Biochemist: The target is an ABC transporter domain-containing protein from Streptosporangiales, and the binder is a 64-residue minibinder.

Target: MDMTLGAGDVVEIVGPNGTGKSTLLRLLAGLLRPVRGAVEDRPPVVGYAPERFPAAQPFTVAGYLRHMAAIRKVAPGDVGEWTDRLGMDQLLGQRLPDLSKGSAHKVGLAQALLCRPGLLVLDEPFAGLDAATRAELPVVIAEVSARGGTVVVSDHQGDLRGLPGMRRYEVADRSVREAAAGTGPEPERLAVLEVDVPASEAARLARRLRADGYTVRTGLAPSVPVSGERDAPDVRDLGASDVGDSRVGPRSGEAS

Starting binder: MSEEEKELESLKELLKNPELVFQIPRDIKEEILSGKDEQERAEKLLKVIKEEAKKFKEKEEKKR

Predicted starting complex, target first:
């Protein structure tokens, strides 16, 4: 098994549960030593967010993150940046054992991001997150990538679809191979919706849709032929096929 | 139980979790894990935390 990861790569690891994705992520991060083979040229600063954050320690969230920042020599102000971006301000006084699974997951994300890693390894990072944080995480991943960091993510829900240049690897029965488009576990099929909007609203709507996790492209609306396509011979007349439904899109709240 | 004793018990629990110990830089980790028992390891970790926090406080004062 050979994987080659470069600066700025965003890599998705896919496969059924129980096929060794978390083990592969731990090997890549350096938590585990390989029985056979080697991981070469790992960046010296690695951020790792496990699928399940171990929250048994009786720290407050603020206390834990402050300690991890001190250990990793991160300025206290940088901690505040992450807790703000991940929507953790109301959590800071809570004790780790009292957190919900989703809130504990945010602590795991924050601590992995504190060190500005050259390699960021995220195990099911979208699971259990609220909508705002789920929308913010791809932005954070893109920022790490843009500054030359490598990001490796396990994600079976497809929340990273639409990031430019994302690579995908499949894990099956102790093997890993890079997937071509459409060759992995059957992904959710995608539909393309084309929506005609006033040009003055396009940027606002695009930001809102992107915040909800959709890939959005904008451009001039094409001309369409209209008259000949409505002469369908339907004796029951239970609704025309091209009415209205094709113009409804989900809401987006992202500003950027 | 004193505040320091509560802190040390929390650090002992932290040190039982490999996924959290991983977050500690290698040079610091080697020093901490040289401790003979859980108490000594937690004390070494607390000492590092206090030293690093002090360094940032001194840096901020110099910038002013």
């Amino acid at each position: 098994m050979d994987m080659t990861l470069g600066a700025g790569d965003v890599v998705e690891i896919v496969g059924p549960n129980g096929t060794g994705k978390s083990t592969l992520l731990r090997l890549l991060a350096g938590l585990l030593r390989p029985v056979r083979g080697a991981v070469e040229d790992r960046p010296p600063v690695v951020g790792y967010a496990p699928e399940r954050f171990p929250a048994a320690q009786p720290f407050t969230v603020a206390g834990y993150l402050r300690h991890m920042a001190a250990i990793r020599k991160v300025a206290p102000g940088d901690v505040g940046e992450w807790t703000d971006r991940l929507g953790m301000d109301q959590l800071l006084g809570q004790r780790l054992p009292d957190l919900s699974k989703g809130s504990a997951h945010k602590v795991g994300l924050a601590q992995a991001l504190l060190c500005r890693p050259g390699l960021l390894v995220l195990d099911e990072p979208f699971a259990g997150l609220d909508a705002a944080t789920r929308a913010e995480l791809p932005v954070v991943i893109a920022e790490v990538s843009a500054r030359g960091g490598t990001v490796v993510v396990s994600d079976h829900q497809g929340d990273l679809r639409g990031l430019p240049g994302m690579r995908r690897y499949e894990v099956a029965d102790r093997s890993v191979r890079e997937a071509a488009a459409g060759t992995g576990p059957e992904p959710e099929r995608l539909a393309v919706l084309e929506v005609d909007v006033p040009a003055s609203e396009a940027a606002r709507l695009a930001r809102r849709l992107r915040a909800d996790g959709y890939t959005v492209r904008t451009g001039l609306a094409p001309s369409v032929p209209v008259s000949g396509e409505r002469d369908a011979p339907d004796v029951r007349d239970l609704g025309a096929s091209d009415v209205g439904d094709s113009r409804v899109g989900p809401r987006s709240g992202e500003a950027s | 139980m004193s505040e320091e004793e509560k802190e040390l018990e929390s650090l002992k629990e932290l040190l039982k979790n490999p996924e959290l110990v991983f977050q500690i830089p290698r040079d610091i980790k080697e020093e901490i894990l040289s401790g003979k028992d859980e108490q000594e390891r937690a004390e070494k970790l607390l000492k590092v935390i206090k030293e690093e926090a002090k360094k940032f406080k001194e840096k901020e004062e110099k910038k002013r």

How does the binder sit?

Structural biologist: Its first helix lies along the target's Gln57–Phe59 loop and neighbouring Tyr64 and His67. From its second helix, Phe22 and Gln23 reach the target strand bearing Tyr48. Its fourth helix covers target Ile71 and the loop beyond. All the structures and changes in binding here are computed, and none is measured.

Biochemist: How does the binder variant with Glu19→Gly and Ile28→Met look for binding?

Structural biologist: Poor; predicted binding deteriorates sharply, and no reliable complex emerges. Glu19, in helix 2, forms a salt bridge with target Arg26 and rests on Pro50, while Ile28, in helix 3, only grazes target Ile71. Glycine removes those side-chain contacts and may loosen the helix, but the two effects cannot be separated.

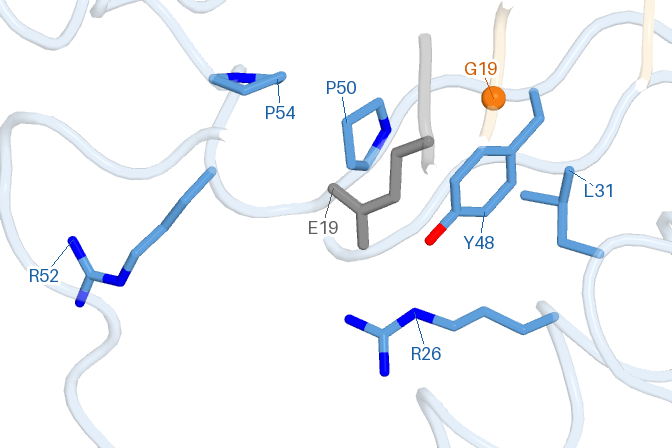
Glu19→Gly near target Arg26 and Pro50, with the old side chain gray, the new one orange and target residues blue. Only one of the repeated predictions is pictured each time, with dashes for its possible hydrogen bonds; a bond that most other predictions lack is treated as absent in the text.

Biochemist: Should Ser10→Phe be considered a gain-of-binding variant?

Structural biologist: No, it is predicted to lose binding. Ser10, in helix 1, sits against target Pro58 and Phe59. Phenylalanine keeps Phe59 and reaches Gly63 and His67, but leaves Pro58. Other contacts shift, with binder Leu11 losing target Phe59 and binder Phe22 losing target Ala29. The ring probably crowds the binder out of its seat.

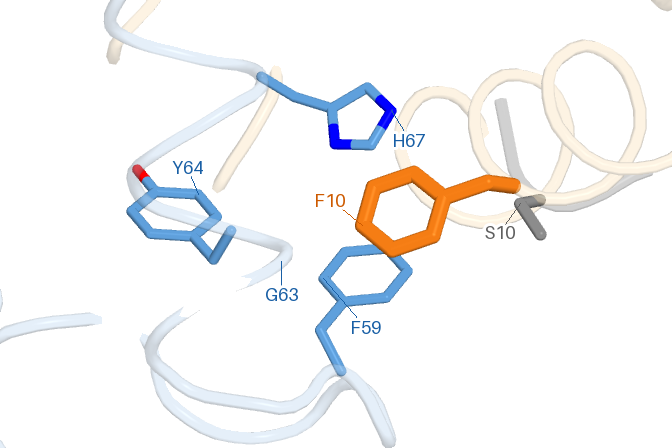
Ser10→Phe near target Phe59, Gly63 and His67, with the old binder laid onto the new pose.

Biochemist: Is binding worse or better with Glu7→Trp?

Structural biologist: Much worse in the prediction, which cannot place the binder with confidence. Glu7, in helix 1, lies against target His67 and hydrogen-bonds to it. Tryptophan adds bulk and removes the carboxylate, which seems well suited to that histidine.

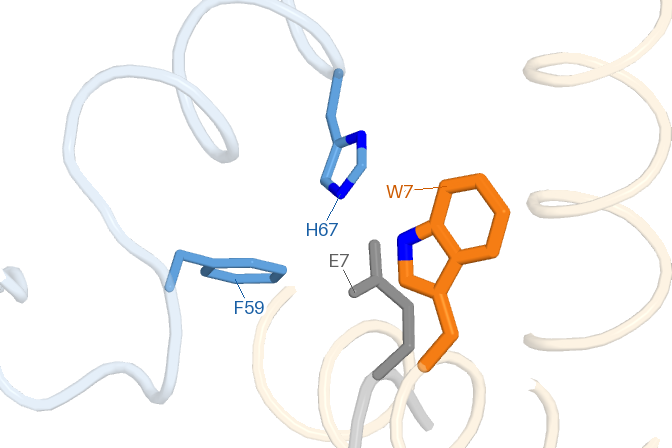
Glu7→Trp beside target Phe59 and His67.

Biochemist: True or false: Gln23→Val strengthens binding.

Structural biologist: False; modelled binding gets far weaker, and the pose becomes uncertain. Gln23 hydrogen-bonds to target Arg72 and the backbone of Tyr48, and touches Met68 and Gln111. Valine is shorter and has no polar tip, so it presumably leaves those partners unsatisfied.

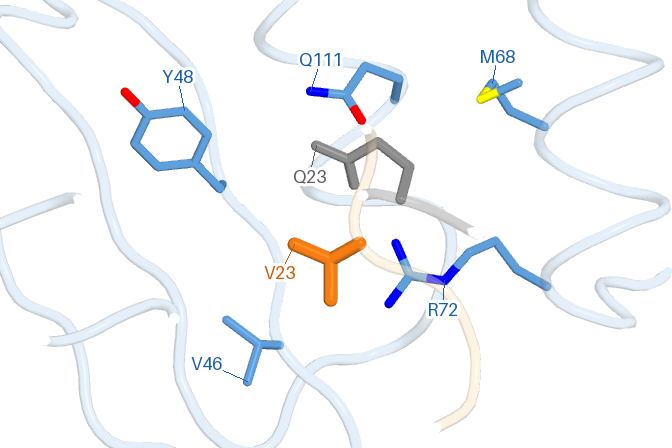
Gln23→Val among target Tyr48, Met68, Arg72 and Gln111.

Biochemist: How do Glu7→Gln, Ile28→Phe and Glu52→Trp look together?

Structural biologist: Poor; computed binding deteriorates, with no dependable pose. Glutamine removes the charge beside target His67, phenylalanine enlarges a peripheral residue, and tryptophan puts a large ring where Glu52, in helix 4, meets target Ala70 and Lys73. Any of them could be responsible.

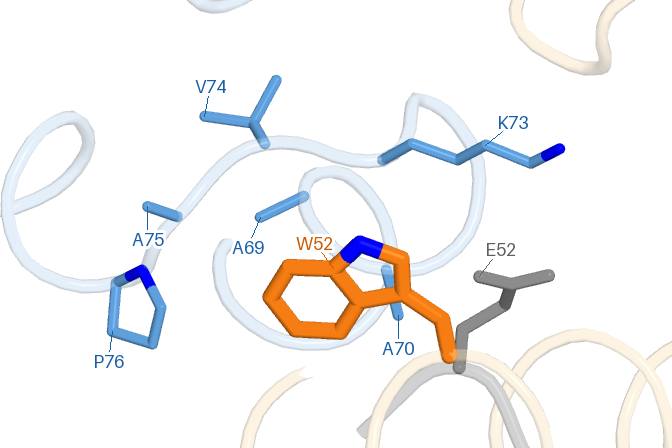
Glu52→Trp near target Ala70 and Lys73.

Biochemist: Should Glu19→Asp count as a gain?

Structural biologist: No, the predicted loss is large, and no trustworthy complex forms. Aspartate keeps the charge facing target Arg26 but is one methylene shorter and less comfortable in a helix. I infer that charge alone is insufficient, and that glutamate's reach or helical preference matters.

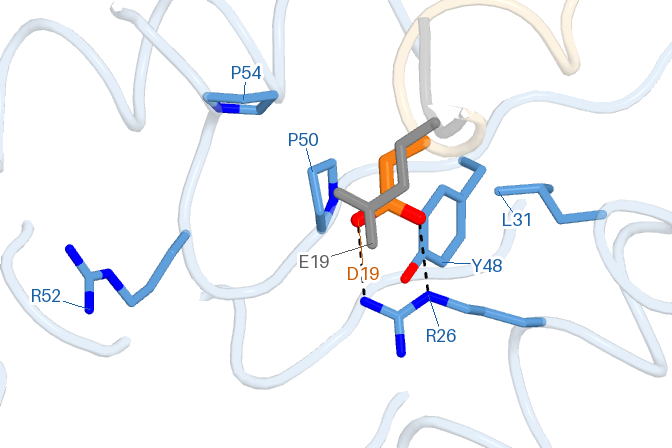
Glu19→Asp near target Arg26, Tyr48 and Pro50.

Biochemist: Is binding worse or better with Gln23→Tyr, Leu45→Arg and Phe56→Leu?

Structural biologist: Far worse, as modelled, with no settled pose. Tyrosine replaces the hydrogen-bonding amide, arginine brings charge to Leu45's nonpolar contact with target Ile71, and leucine removes the ring lying along target Lys73 to Pro76. The valine result makes position 23 a suspect, without clearing the others.

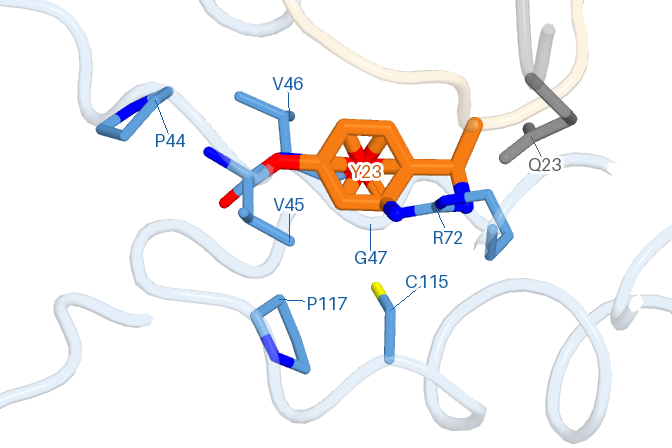
Gln23→Tyr near target Val46, Gly47 and Arg72.

Biochemist: True or false: Leu20→Gly with Pro25→Lys strengthens binding.

Structural biologist: False; predicted binding is much weaker and the placement unreliable. Leu20, in helix 2, nestles against target Phe53, Pro54 and Gln57, and the loop residue Pro25 touches target Ile71. The pair likely costs both nonpolar contact and backbone rigidity.

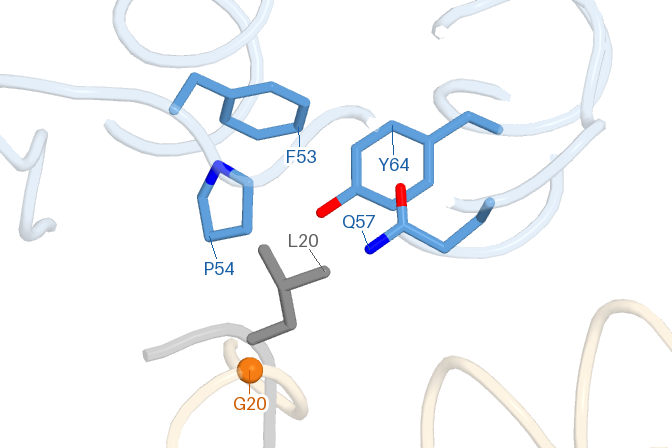
Leu20→Gly near target Phe53, Pro54 and Gln57, with the variant laid onto the earlier design's pose.

Biochemist: How does Asn17→His look?

Structural biologist: Promising; predicted binding improves, and this variant becomes the incumbent, the design to beat. Both side chains touch target Pro54 from the loop after helix 1, and a flat ring may suit proline better. Binder Glu19 gains Pro54 too, but loses its salt bridge to Arg26, so that bridge appears dispensable. Binder Leu20 and Gln23 also let go of target Gln57 and Met68, respectively. The contacts alone do not explain the gain.

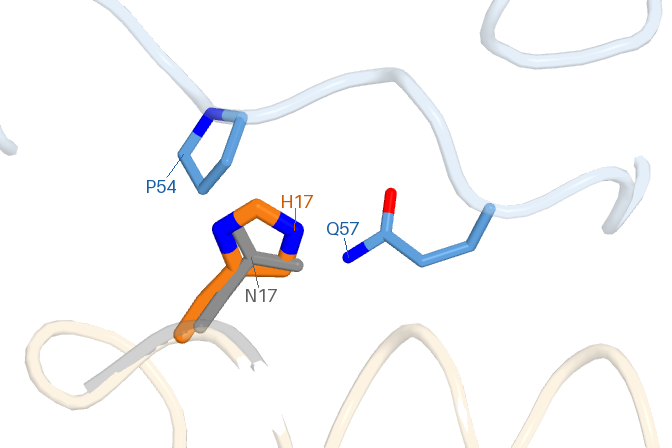
Asn17→His beside target Pro54 and Gln57.

Biochemist: On that background, should Leu14→His with Pro18→Val be considered a gain?

Structural biologist: No, it loses heavily in the prediction and has no convincing pose. Leu14, in helix 1, lies against target Phe59 and Tyr64, an aromatic surface that may tolerate polar histidine poorly. Pro18 hardly reaches target Leu31 but could help start helix 2. Neither substitution is isolated.

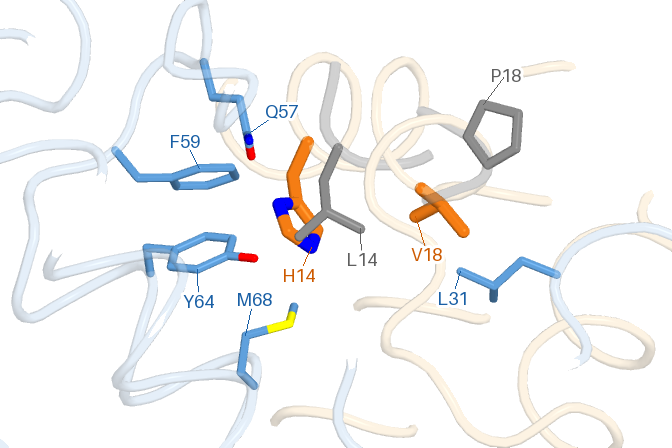
Leu14→His and Pro18→Val near target Leu31, Phe59 and Tyr64.

Biochemist: Is binding worse or better with Ile49→Val and Glu52→Met?

Structural biologist: Better, as computed, and both join His17 in the incumbent. In helix 4, Val49 keeps isoleucine's contacts with target His67 and Ile71 and adds Ala70. Met52 meets target Ala70 and Lys73, as glutamate does. Elsewhere, binder Ser10 gains a hydrogen bond to the target's Phe59 backbone, while Leu14 loses touch with that residue. A smaller side chain beside a flexible nonpolar one may fit the target helix more snugly, though the credit belongs to the pair.

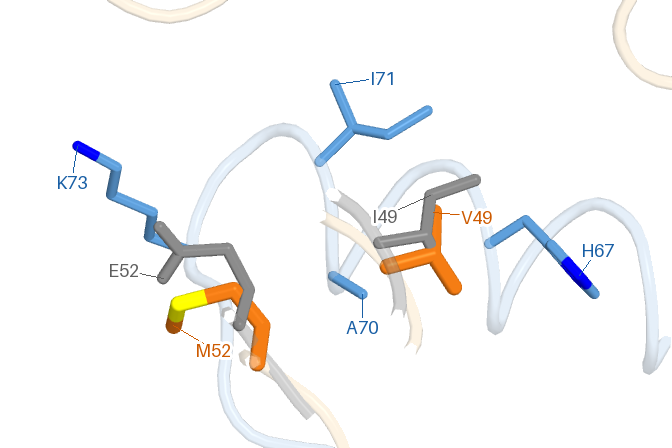
Ile49→Val and Glu52→Met against target His67, Ala70, Ile71 and Lys73.

Biochemist: True or false: combining Ser10→Ala, Ile28→Val and Lys50→Arg strengthens binding.

Structural biologist: True, modelled binding improves, and all three carry forward. Ala10 gives up that hydrogen bond but stays against target Pro58 and Phe59. Position 28 goes from resting on target Lys73 to just brushing it and Ile71. Position 50, in helix 4, has no lasting target contact either way, and binder Leu20 gains target Tyr64. Small, helix-friendly alanine plausibly suits a spot where phenylalanine fares worse, but its share is unknown.

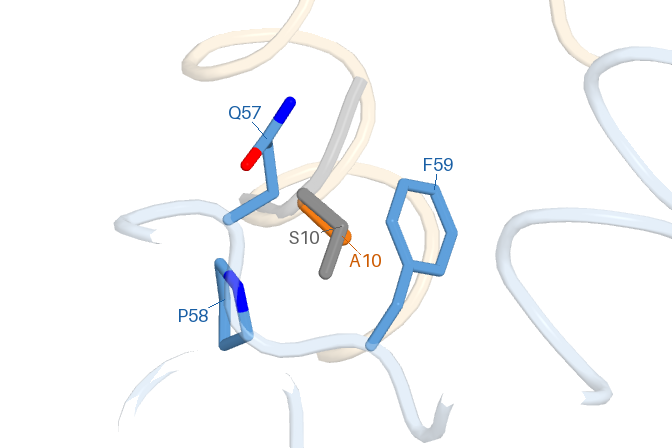
Ser10→Ala beside target Gln57, Pro58 and Phe59.

Biochemist: How do Leu11→Phe, Glu13→Gln and Glu19→Asp look?

Structural biologist: Poor; predicted binding falls far below the incumbent's. In helix 1, Phe11 keeps leucine's contacts with target Phe59 and His67, while Gln13 holds target Gln57 but drops Ala56 and Pro58. Asp19 trades target Pro54 for Pro50 and restores the Arg26 salt bridge, which evidently cannot rescue the variant. Binder Glu7 and Leu20 also slip off target His67 and Tyr64. Aspartate is suspect, given its result alone, but the others may contribute.

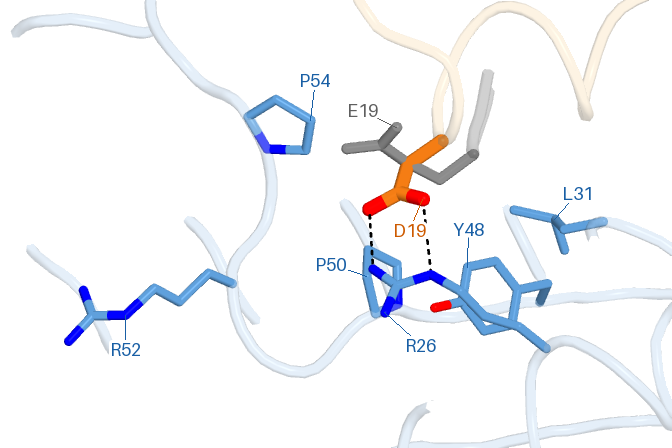
Glu19→Asp near target Arg26, Tyr48, Pro50 and Pro54.

Biochemist: Should Leu20→Arg with Phe22→Met be considered a gain?

Structural biologist: No, a large loss is predicted, with the pose left in doubt. In the incumbent, Leu20 touches target Pro54 and Tyr64, and Phe22 fits against target Ala29, Gly30, Leu31, Val46 and Tyr48. Adding charge at one nonpolar patch and removing the ring from another could each do harm.

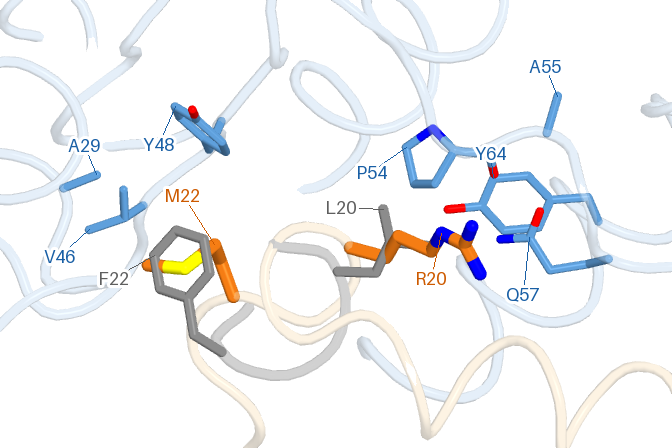
Leu20→Arg and Phe22→Met near target Ala29, Val46, Tyr48, Pro54 and Tyr64, with the variant laid onto the earlier design's pose.

Biochemist: Is binding worse or better with Leu11→Glu and Leu45→Asp?

Structural biologist: Much worse by prediction, and no credible complex results. Leu11 covers target Phe59 and His67, and Leu45 covers target Ile71. Carboxylates there would probably shed water without enough compensation, and might disturb the binder's own fold.

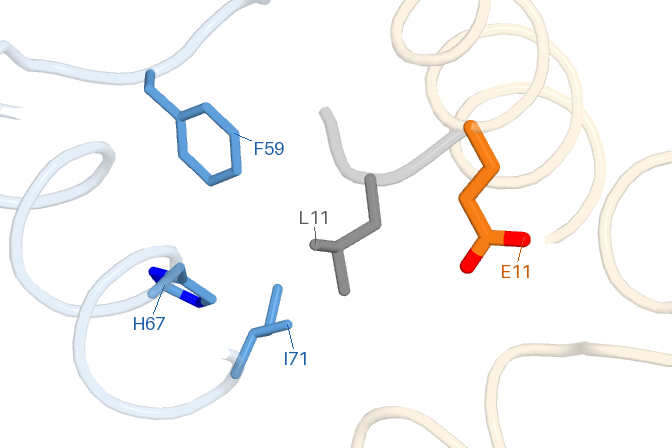
Leu11→Glu near target Phe59, His67 and Ile71, with the variant laid onto the earlier design's pose.

Biochemist: Which design is best overall?

Structural biologist: The incumbent carrying Ser10→Ala, Asn17→His, Ile28→Val, Ile49→Val, Lys50→Arg and Glu52→Met. It is predicted to bind far better than the start, with a confidently modelled interface.

Final binder: MSEEEKELEALKELLKHPELVFQIPRDVKEEILSGKDEQERAEKLLKVVREMAKKFKEKEEKKR

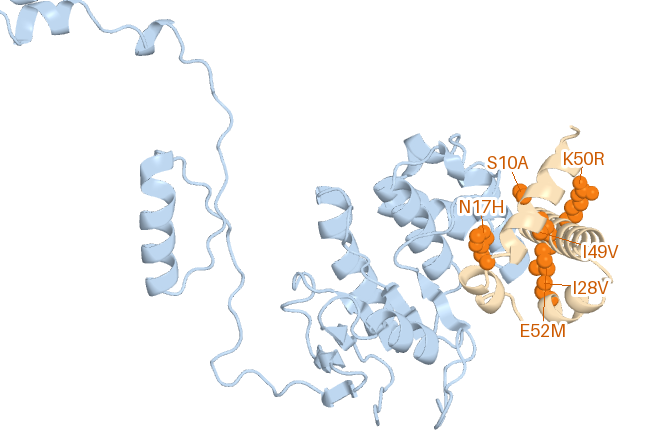
The final complex, with the target pale blue, the binder pale orange and the side chains that differ from the start as orange spheres.

Biochemist: What does this target want from a binder?

Structural biologist: The predictions favor a broad nonpolar face with a few well-placed polar groups. Binder Leu11, Leu14 and Leu20 cover the target's Pro54, Phe59 and Tyr64 region, and Phe22 sits by target Leu31 and Tyr48. Binder Ile24, Pro25, Leu45, Val49, Met52 and Phe56 follow the target helix around Ile71 and the next loop. Much of the support for these comes from contacts and combined substitutions, so individual roles remain tentative.

Single substitutions speak more clearly. They favor Glu7 for target His67, Gln23 for target Arg72 and the Tyr48 backbone, histidine at 17 against target Pro54, the longer acid at 19, and a small residue at 10. They argue against bulky rings at 7 or 10 and against shortening 19 or 23. Variants that put charge or glycine into the nonpolar face also fare badly in the models, and a salt bridge to target Arg26 is no guarantee of better predicted binding.